The target is the ATP-dependent Clp protease adapter protein ClpS.

Target sequence: MGAAGRESEGAVVSEKKKQTKRPSMYKVLLHNDDYTTMDFVVMVLETIFQKSVEEATLIMLNVHEQGRGVAGIYPRDVAETKVIMVSDLARKNEYPLRCSFEKT

Starting minibinder: QDSLLEKISIEFLIKFAKFVFEKARDKSDREKIERLERALAKLKAENRDKEPSASSLSRYFKNLVKFYKEIRKPENQ

All structures and effects on binding described here are computer predictions, not measurements.

## Round 1

The binder's Lys7, in helix 1, grazes target Asn62, Glu65 and Gln66, while its Phe61, in helix 4, rests on target Thr57 and Leu58. What do K7N and F61Y do?

Result: Predicted affinity is about unchanged, so the starting design remains the incumbent, the best so far. Asn7 makes no lasting contact. Tyr61 keeps target Leu58 and hydrogen-bonds to Thr57 and the Glu54 backbone, perhaps only repaying the cost of shielding its hydroxyl from water.

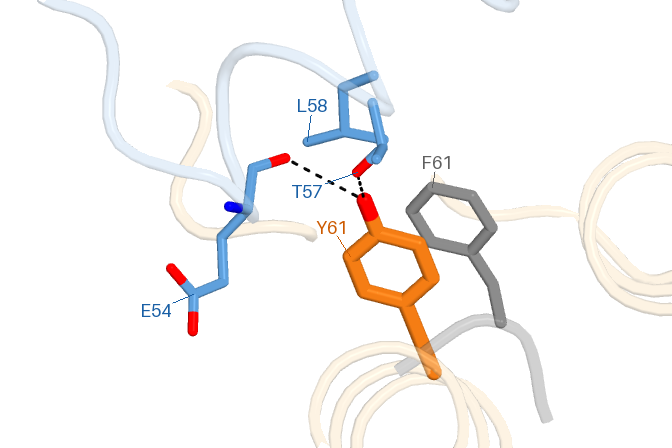
F61Y beside target Glu54, Thr57 and Leu58, with the old side chain gray, the new one orange and target residues blue. Throughout, dashed lines are the polar contacts of just the one model drawn; only those that persist from model to model count as bonds in the text.

## Round 2

Phe12, in binder helix 2, lies against target Leu61 and His64; loop residues Gln1 and Lys50 have no steady partner. How do Q1D, F12K and K50R fare?

Result: Predicted affinity is higher, and all three carry forward. Lys12 lies along target Leu61 and Glu65, forming a salt bridge with the latter. A hydrocarbon stem with a charged tip plausibly suits this mixed surface, though the loop substitutions, still away from the target, may contribute.

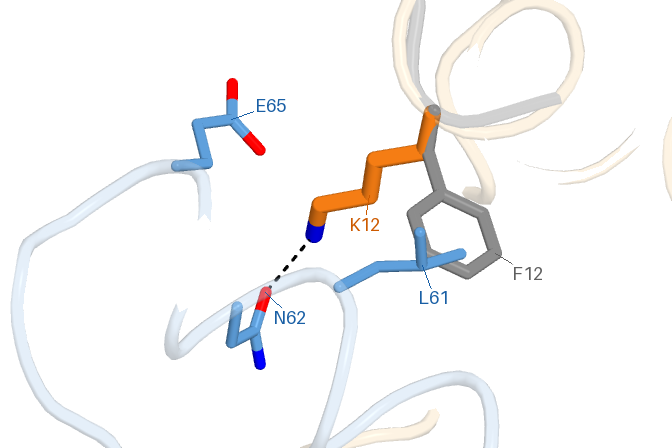
F12K with target Leu61, Asn62 and Glu65, the old binder laid onto the new pose.

## Round 3

In binder helix 4, Val65 touches target Val53 and Glu54, and Lys69 touches Val53. What if they trade side chains through V65K and K69V?

Result: The swap is predicted to diminish binding sharply and is dropped. No reliable pose emerges. Lysine may be too long and polar for position 65, or valine too short for 69.

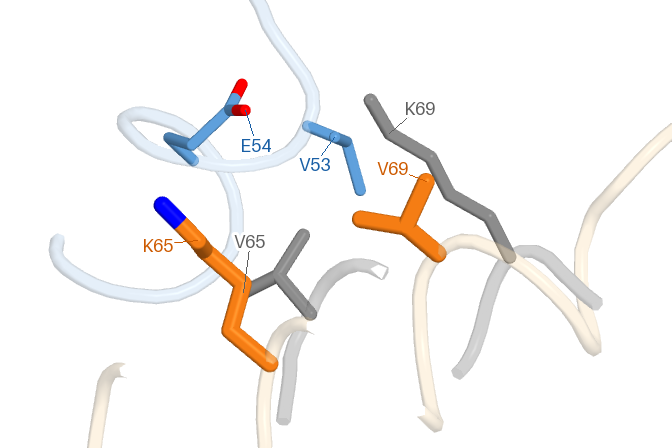
V65K and K69V near target Val53 and Glu54.

## Round 4

What about V65I and K69H, at those same binder positions over target Val53 and Glu54?

Result: Predicted affinity is far lower, and the incumbent stays. Ile65 meets target Glu54 and Thr57, while His69 finds no steady partner. Neither holds Val53, so losing cover over that hydrophobic residue may be the cost.

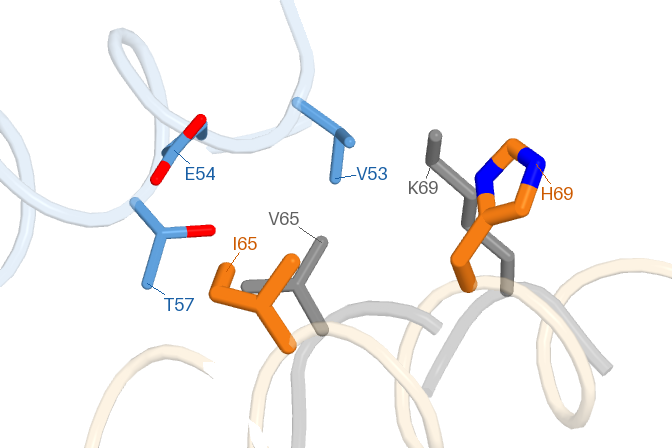
V65I and K69H with target Val53, Glu54 and Thr57.

## Round 5

Phe19, in binder helix 2, covers target Met38 and Asp39; Ser9, in a loop, has no regular contact. Where do S9T and F19M lead?

Result: The pair is predicted to boost binding and enters the incumbent. Met19 touches only target Met38, and Thr9 stays clear. A flexible side chain might settle more easily here, but the contacts do not explain the gain.

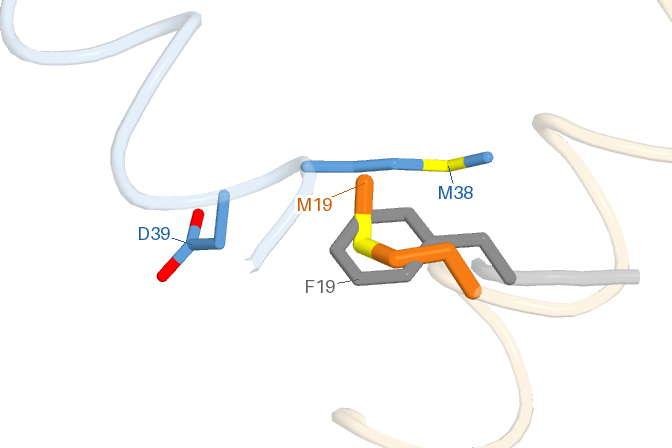
F19M beside target Met38 and Asp39.

## Round 6

The binder's loop residue Ile8 leans on target Leu58, and its Phe61 spans target Glu54, Thr57 and Leu58. What follows from I8K and F61M?

Result: Predicted affinity falls steeply, with no dependable pose, and neither is kept. Both substitutions alter the hydrophobic cover of target Leu58, one adding a charge and the other removing a ring; either could be responsible.

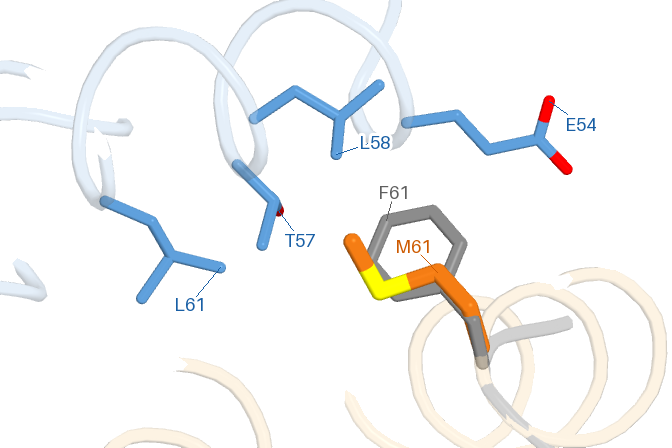
F61M with target Glu54, Thr57, Leu58 and Leu61.

## Round 7

Target Asp39 forms a salt bridge with Lys23 of binder helix 2 and a hydrogen bond with Tyr68 of helix 4, which also touches target Val42 and Val53. How do K23H and Y68V play out?

Result: The incumbent holds, as predicted affinity is much lower and the placement uncertain. Histidine is mostly uncharged and valine has no hydroxyl, so target Asp39 probably loses both partners.

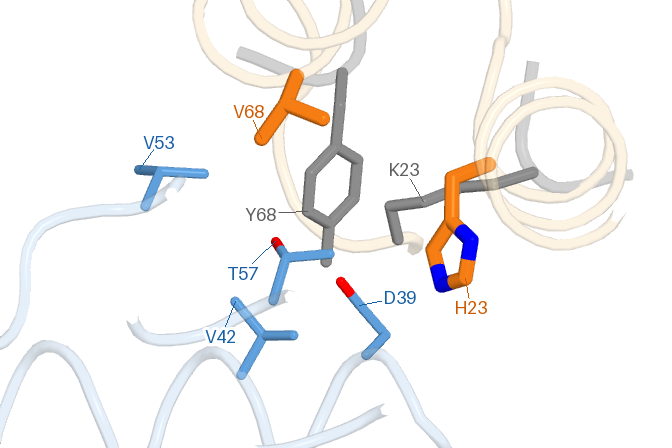
Y68V and K23H with target Asp39, Val42, Val53 and Thr57, the variant laid onto the earlier pose.

## Round 8

The binder's Asp1 is free of the target, Leu4 in helix 1 touches target Ile59, and Tyr68 links target Asp39, Val42 and Val53. What happens with D1E, L4Q and Y68H?

Result: They are predicted to diminish binding greatly and are discarded. Glu1 and Gln4 make no steady contact, and His68 moves to target Met38. The pose shifts, with binder Lys12 leaving its seat on target Leu61 and Glu65. Histidine may lack tyrosine's reach, though the lost leucine could also matter.

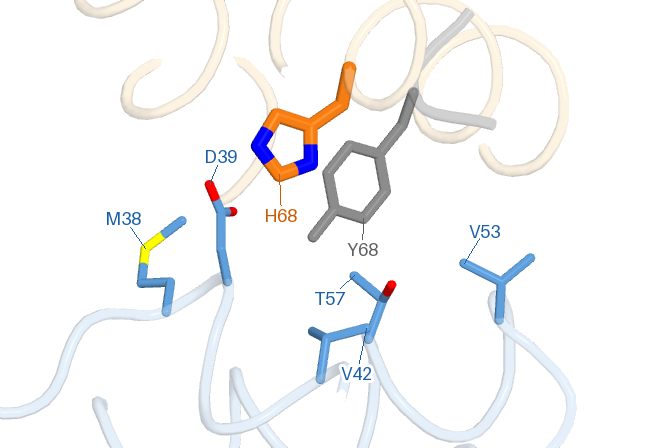
Y68H among target Met38, Asp39, Val42, Val53 and Thr57.

## Round 9

Lys15, in binder helix 2, touches target His64. What if K15E joins F61W, over target Thr57 and Leu58, and Y68E, at the hydrogen bond to target Asp39?

Result: Predicted affinity is far lower, no trustworthy pose appears, and the incumbent stands. Glu68 would likely repel target Asp39, and tryptophan may be too bulky, but the effects cannot be separated.

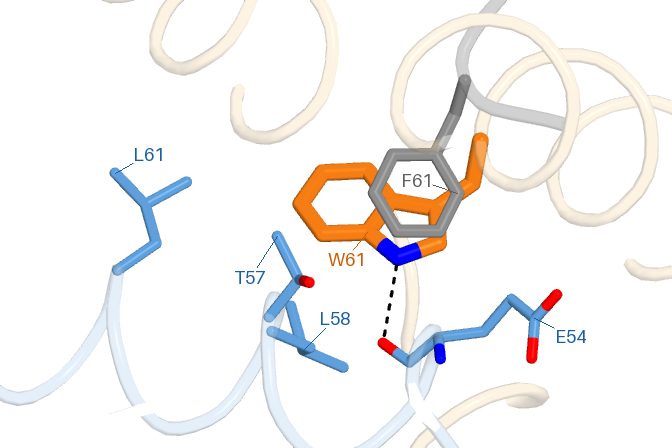
F61W near target Glu54, Thr57, Leu58 and Leu61.

## Round 10

The binder's Lys12 lies along target Leu61 and Glu65; its Lys69 touches target Val53 and here pairs with Glu54. What do K12F and K69I bring?

Result: Predicted affinity is lower, so both lysines stay. Phe12 meets target Met60 and Leu61, Ile69 keeps Val53, and binder Phe16 loses target Leu61. Hydrophobic contact apparently does not make up for removing positive charge beside these glutamates.

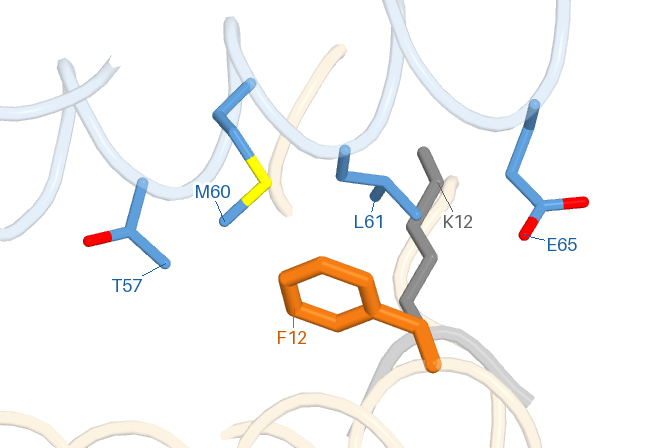
K12F with target Thr57, Met60, Leu61 and Glu65.

## Round 11

Binder Lys15 rests against target His64, while Asp29, in helix 3, has no steady target contact. What is the effect of K15T and D29T?

Result: With higher predicted affinity, this becomes the incumbent. Thr15 nestles against target Met38 and Leu61, binder Lys12 gains a hydrogen bond to target Asn62, and binder Met19 reaches target Asp39, although binder Val65 leaves target Val53. The shorter side chain may let helix 2 seat better; Thr29 remains off the interface, but could help indirectly.

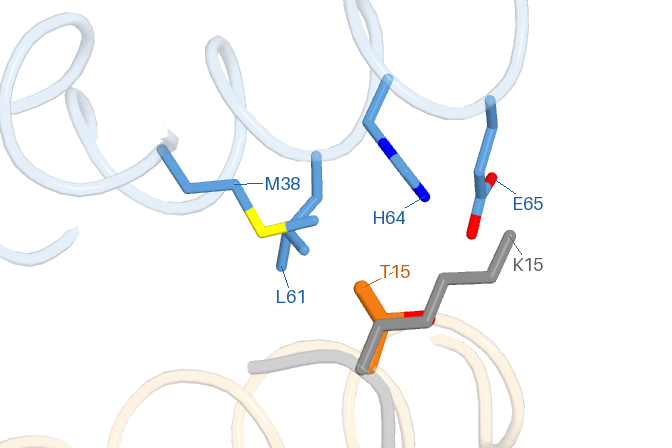
K15T among target Met38, Leu61, His64 and Glu65.

## Round 12

Binder Met19 now touches target Met38 and Asp39; Asn63 and Ile71, in helix 4, engage nothing steadily on the target. How do M19F, N63K and I71V compare?

Result: Predicted affinity hardly moves, and the incumbent is retained. Phe19 makes the same contacts, Lys63 and Val71 make none, and binder Thr15 loses target Met38. Position 19 seems to accept either side chain, which cautions against crediting methionine alone in round 5.

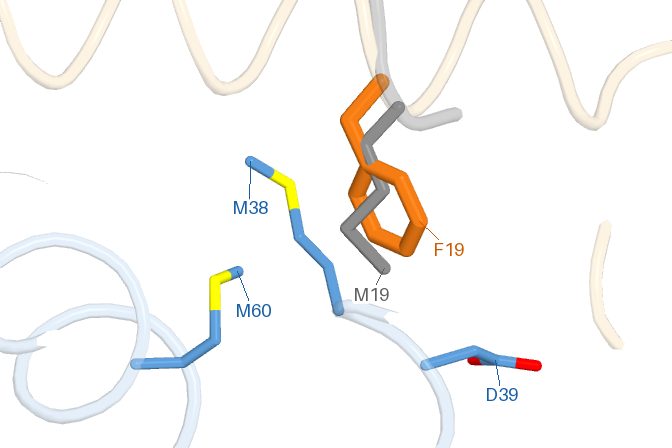
M19F beside target Met38, Asp39 and Met60.

## Round 13

The binder's Met19, Lys23 and Tyr68 all meet target Asp39. What comes of M19Y, K23D and Y68H?

Result: A large drop in predicted affinity rules them out. Tyr19 touches target Met38, His68 only brushes Asp39, and Asp23 puts a negative charge next to that aspartate. The pose shifts and binder Arg72 pairs with Asp39 instead, while binder Thr15 loses its hold. Repulsion and the missing Tyr68 hydrogen bond are likely causes.

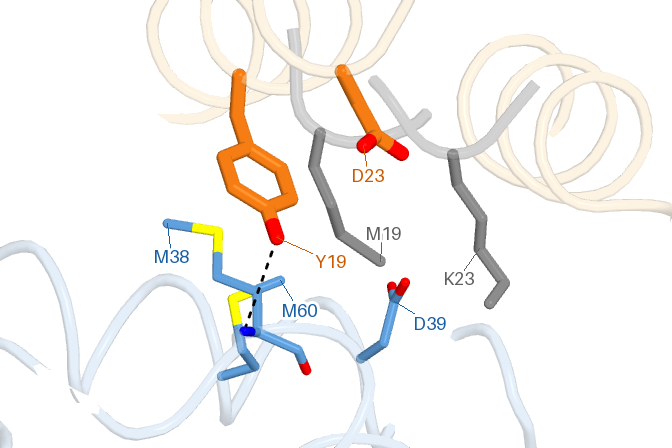
M19Y and K23D with target Met38, Asp39 and Met60.

## Round 14

Binder Met19 sits on target Met38 and Asp39, Lys69 on target Val53 and Glu54, and the terminal Gln77 is unengaged. What about M19I, K69E and Q77M?

Result: These are predicted to diminish binding and are not adopted. Ile19 keeps only target Met38, which binder Thr15 loses, and Met77 stays free. Glu69 still touches target Val53 but cannot form the salt bridge to Glu54, a plausible source of the loss.

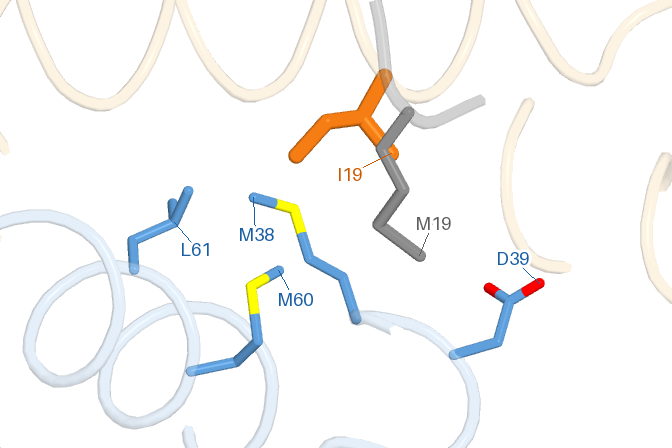
M19I with target Met38, Asp39, Met60 and Leu61.

## Round 15

Binder Ile8 touches target Leu58, Tyr68 hydrogen-bonds to target Asp39, and Arg72, in helix 4, pairs with target Glu46. How does the design take I8T, Y68L and R72A?

Result: Predicted affinity is much lower, without a credible pose, so the incumbent continues. Leucine cannot supply the hydrogen bond, alanine cannot form the salt bridge, and threonine offers less hydrophobic surface; the losses probably compound.

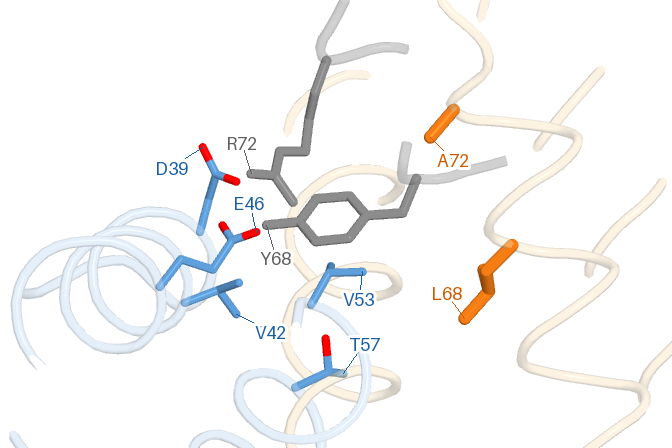
Y68L and R72A with target Asp39, Val42, Glu46, Val53 and Thr57, the variant laid onto the earlier pose.

## Round 16

Binder Leu4 now skims target Glu55 and Leu58, Thr15 touches target Met38 and Leu61, and Phe61 covers target Glu54, Thr57 and Leu58. What do L4F, T15V and F61I change?

Result: The set is predicted to diminish binding strongly and is left behind. Phe4 gains target Leu58 and Ile59, but Val15 keeps only Met38 and Ile61 scarcely reaches Leu58. The pose shifts, breaking binder Lys12's salt bridge to target Glu65. Isoleucine may be a poor stand-in for the flat ring.

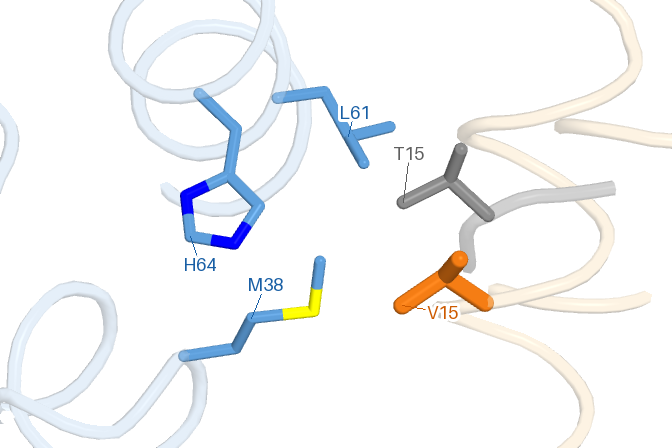
T15V near target Met38, Leu61 and His64.

## Round 17

The binder's Lys23 and Arg72 pair with target Asp39 and Glu46, and its Phe61 rests around target Thr57. What is expected of K23E, F61L and R72E?

Result: Far lower predicted affinity and an unresolved pose leave the incumbent in place. The charge reversals probably turn attraction into repulsion, obscuring leucine's own effect.

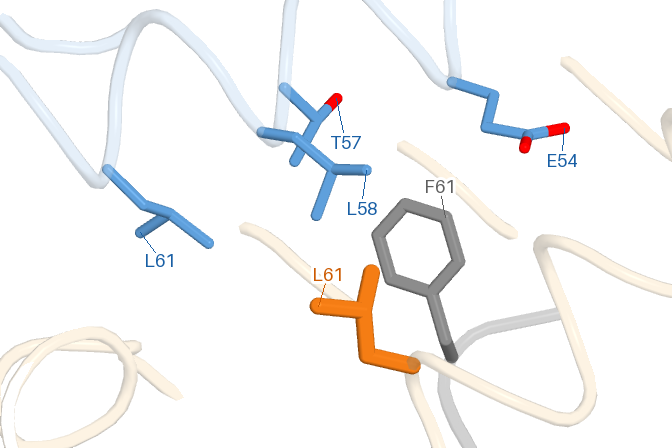
F61L with target Glu54, Thr57, Leu58 and Leu61.

## Round 18

Glu11, in binder helix 2, only brushes target Glu65, while Phe61 spans target Glu54, Thr57 and Leu58. What happens with E11I and F61L?

Result: Predicted affinity is far lower, and both are rejected. Ile11 remains marginal, while binder Leu61 keeps target Leu58 but misses Glu54 and Thr57. The lost ring is the likelier cause, though it is not tested alone.

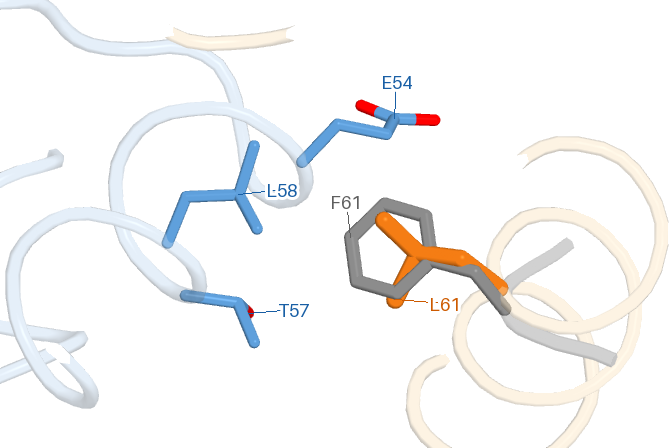
F61L beside target Glu54, Thr57 and Leu58.

## What ClpS wants from a binder

The best design comes from round 11 and carries Q1D, S9T, F12K, K15T, F19M, D29T and K50R. Its predicted affinity is far higher than at the start, and its interface is modelled with confidence.

Final sequence: DDSLLEKITIEKLITFAKMVFEKARDKSTREKIERLERALAKLKAENRDREPSASSLSRYFKNLVKFYKEIRKPENQ

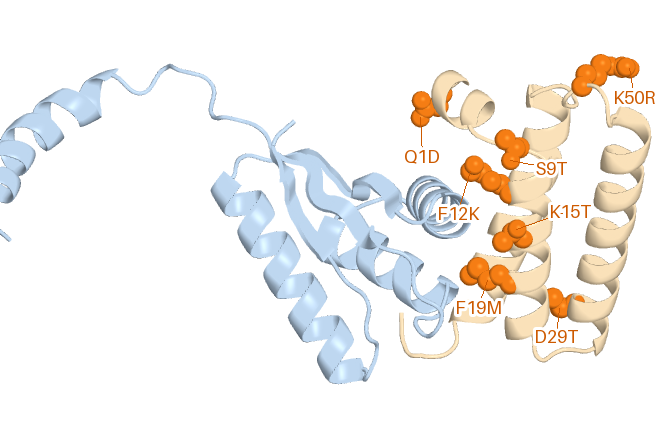
The final complex, with the target pale blue, the binder pale orange and side chains that differ from the start as orange spheres.

The predictions favor a hydrophobic center ringed by positive charge, presented by binder helices 2 and 4. Position 61 suits phenylalanine or tyrosine over target Thr57 and Leu58, flanked by the binder's Ile8, Phe16 and Val65. Position 68 favors tyrosine, which reaches target Asp39 while covering Val42 and Val53. A small threonine at 15 and methionine or phenylalanine at 19 suit the surface around target Met38. At the rim, binder Lys12, Lys23, Lys69 and Arg72 answer target Glu65, Asp39, Glu54 and Glu46, respectively.

Because the substitutions come in groups, these preferences are inferences. The predictions argue against acidic side chains facing the target's carboxylates, aliphatic residues or tryptophan at 61, replacing Tyr68, and trading the rim's lysines for hydrophobic or shorter residues.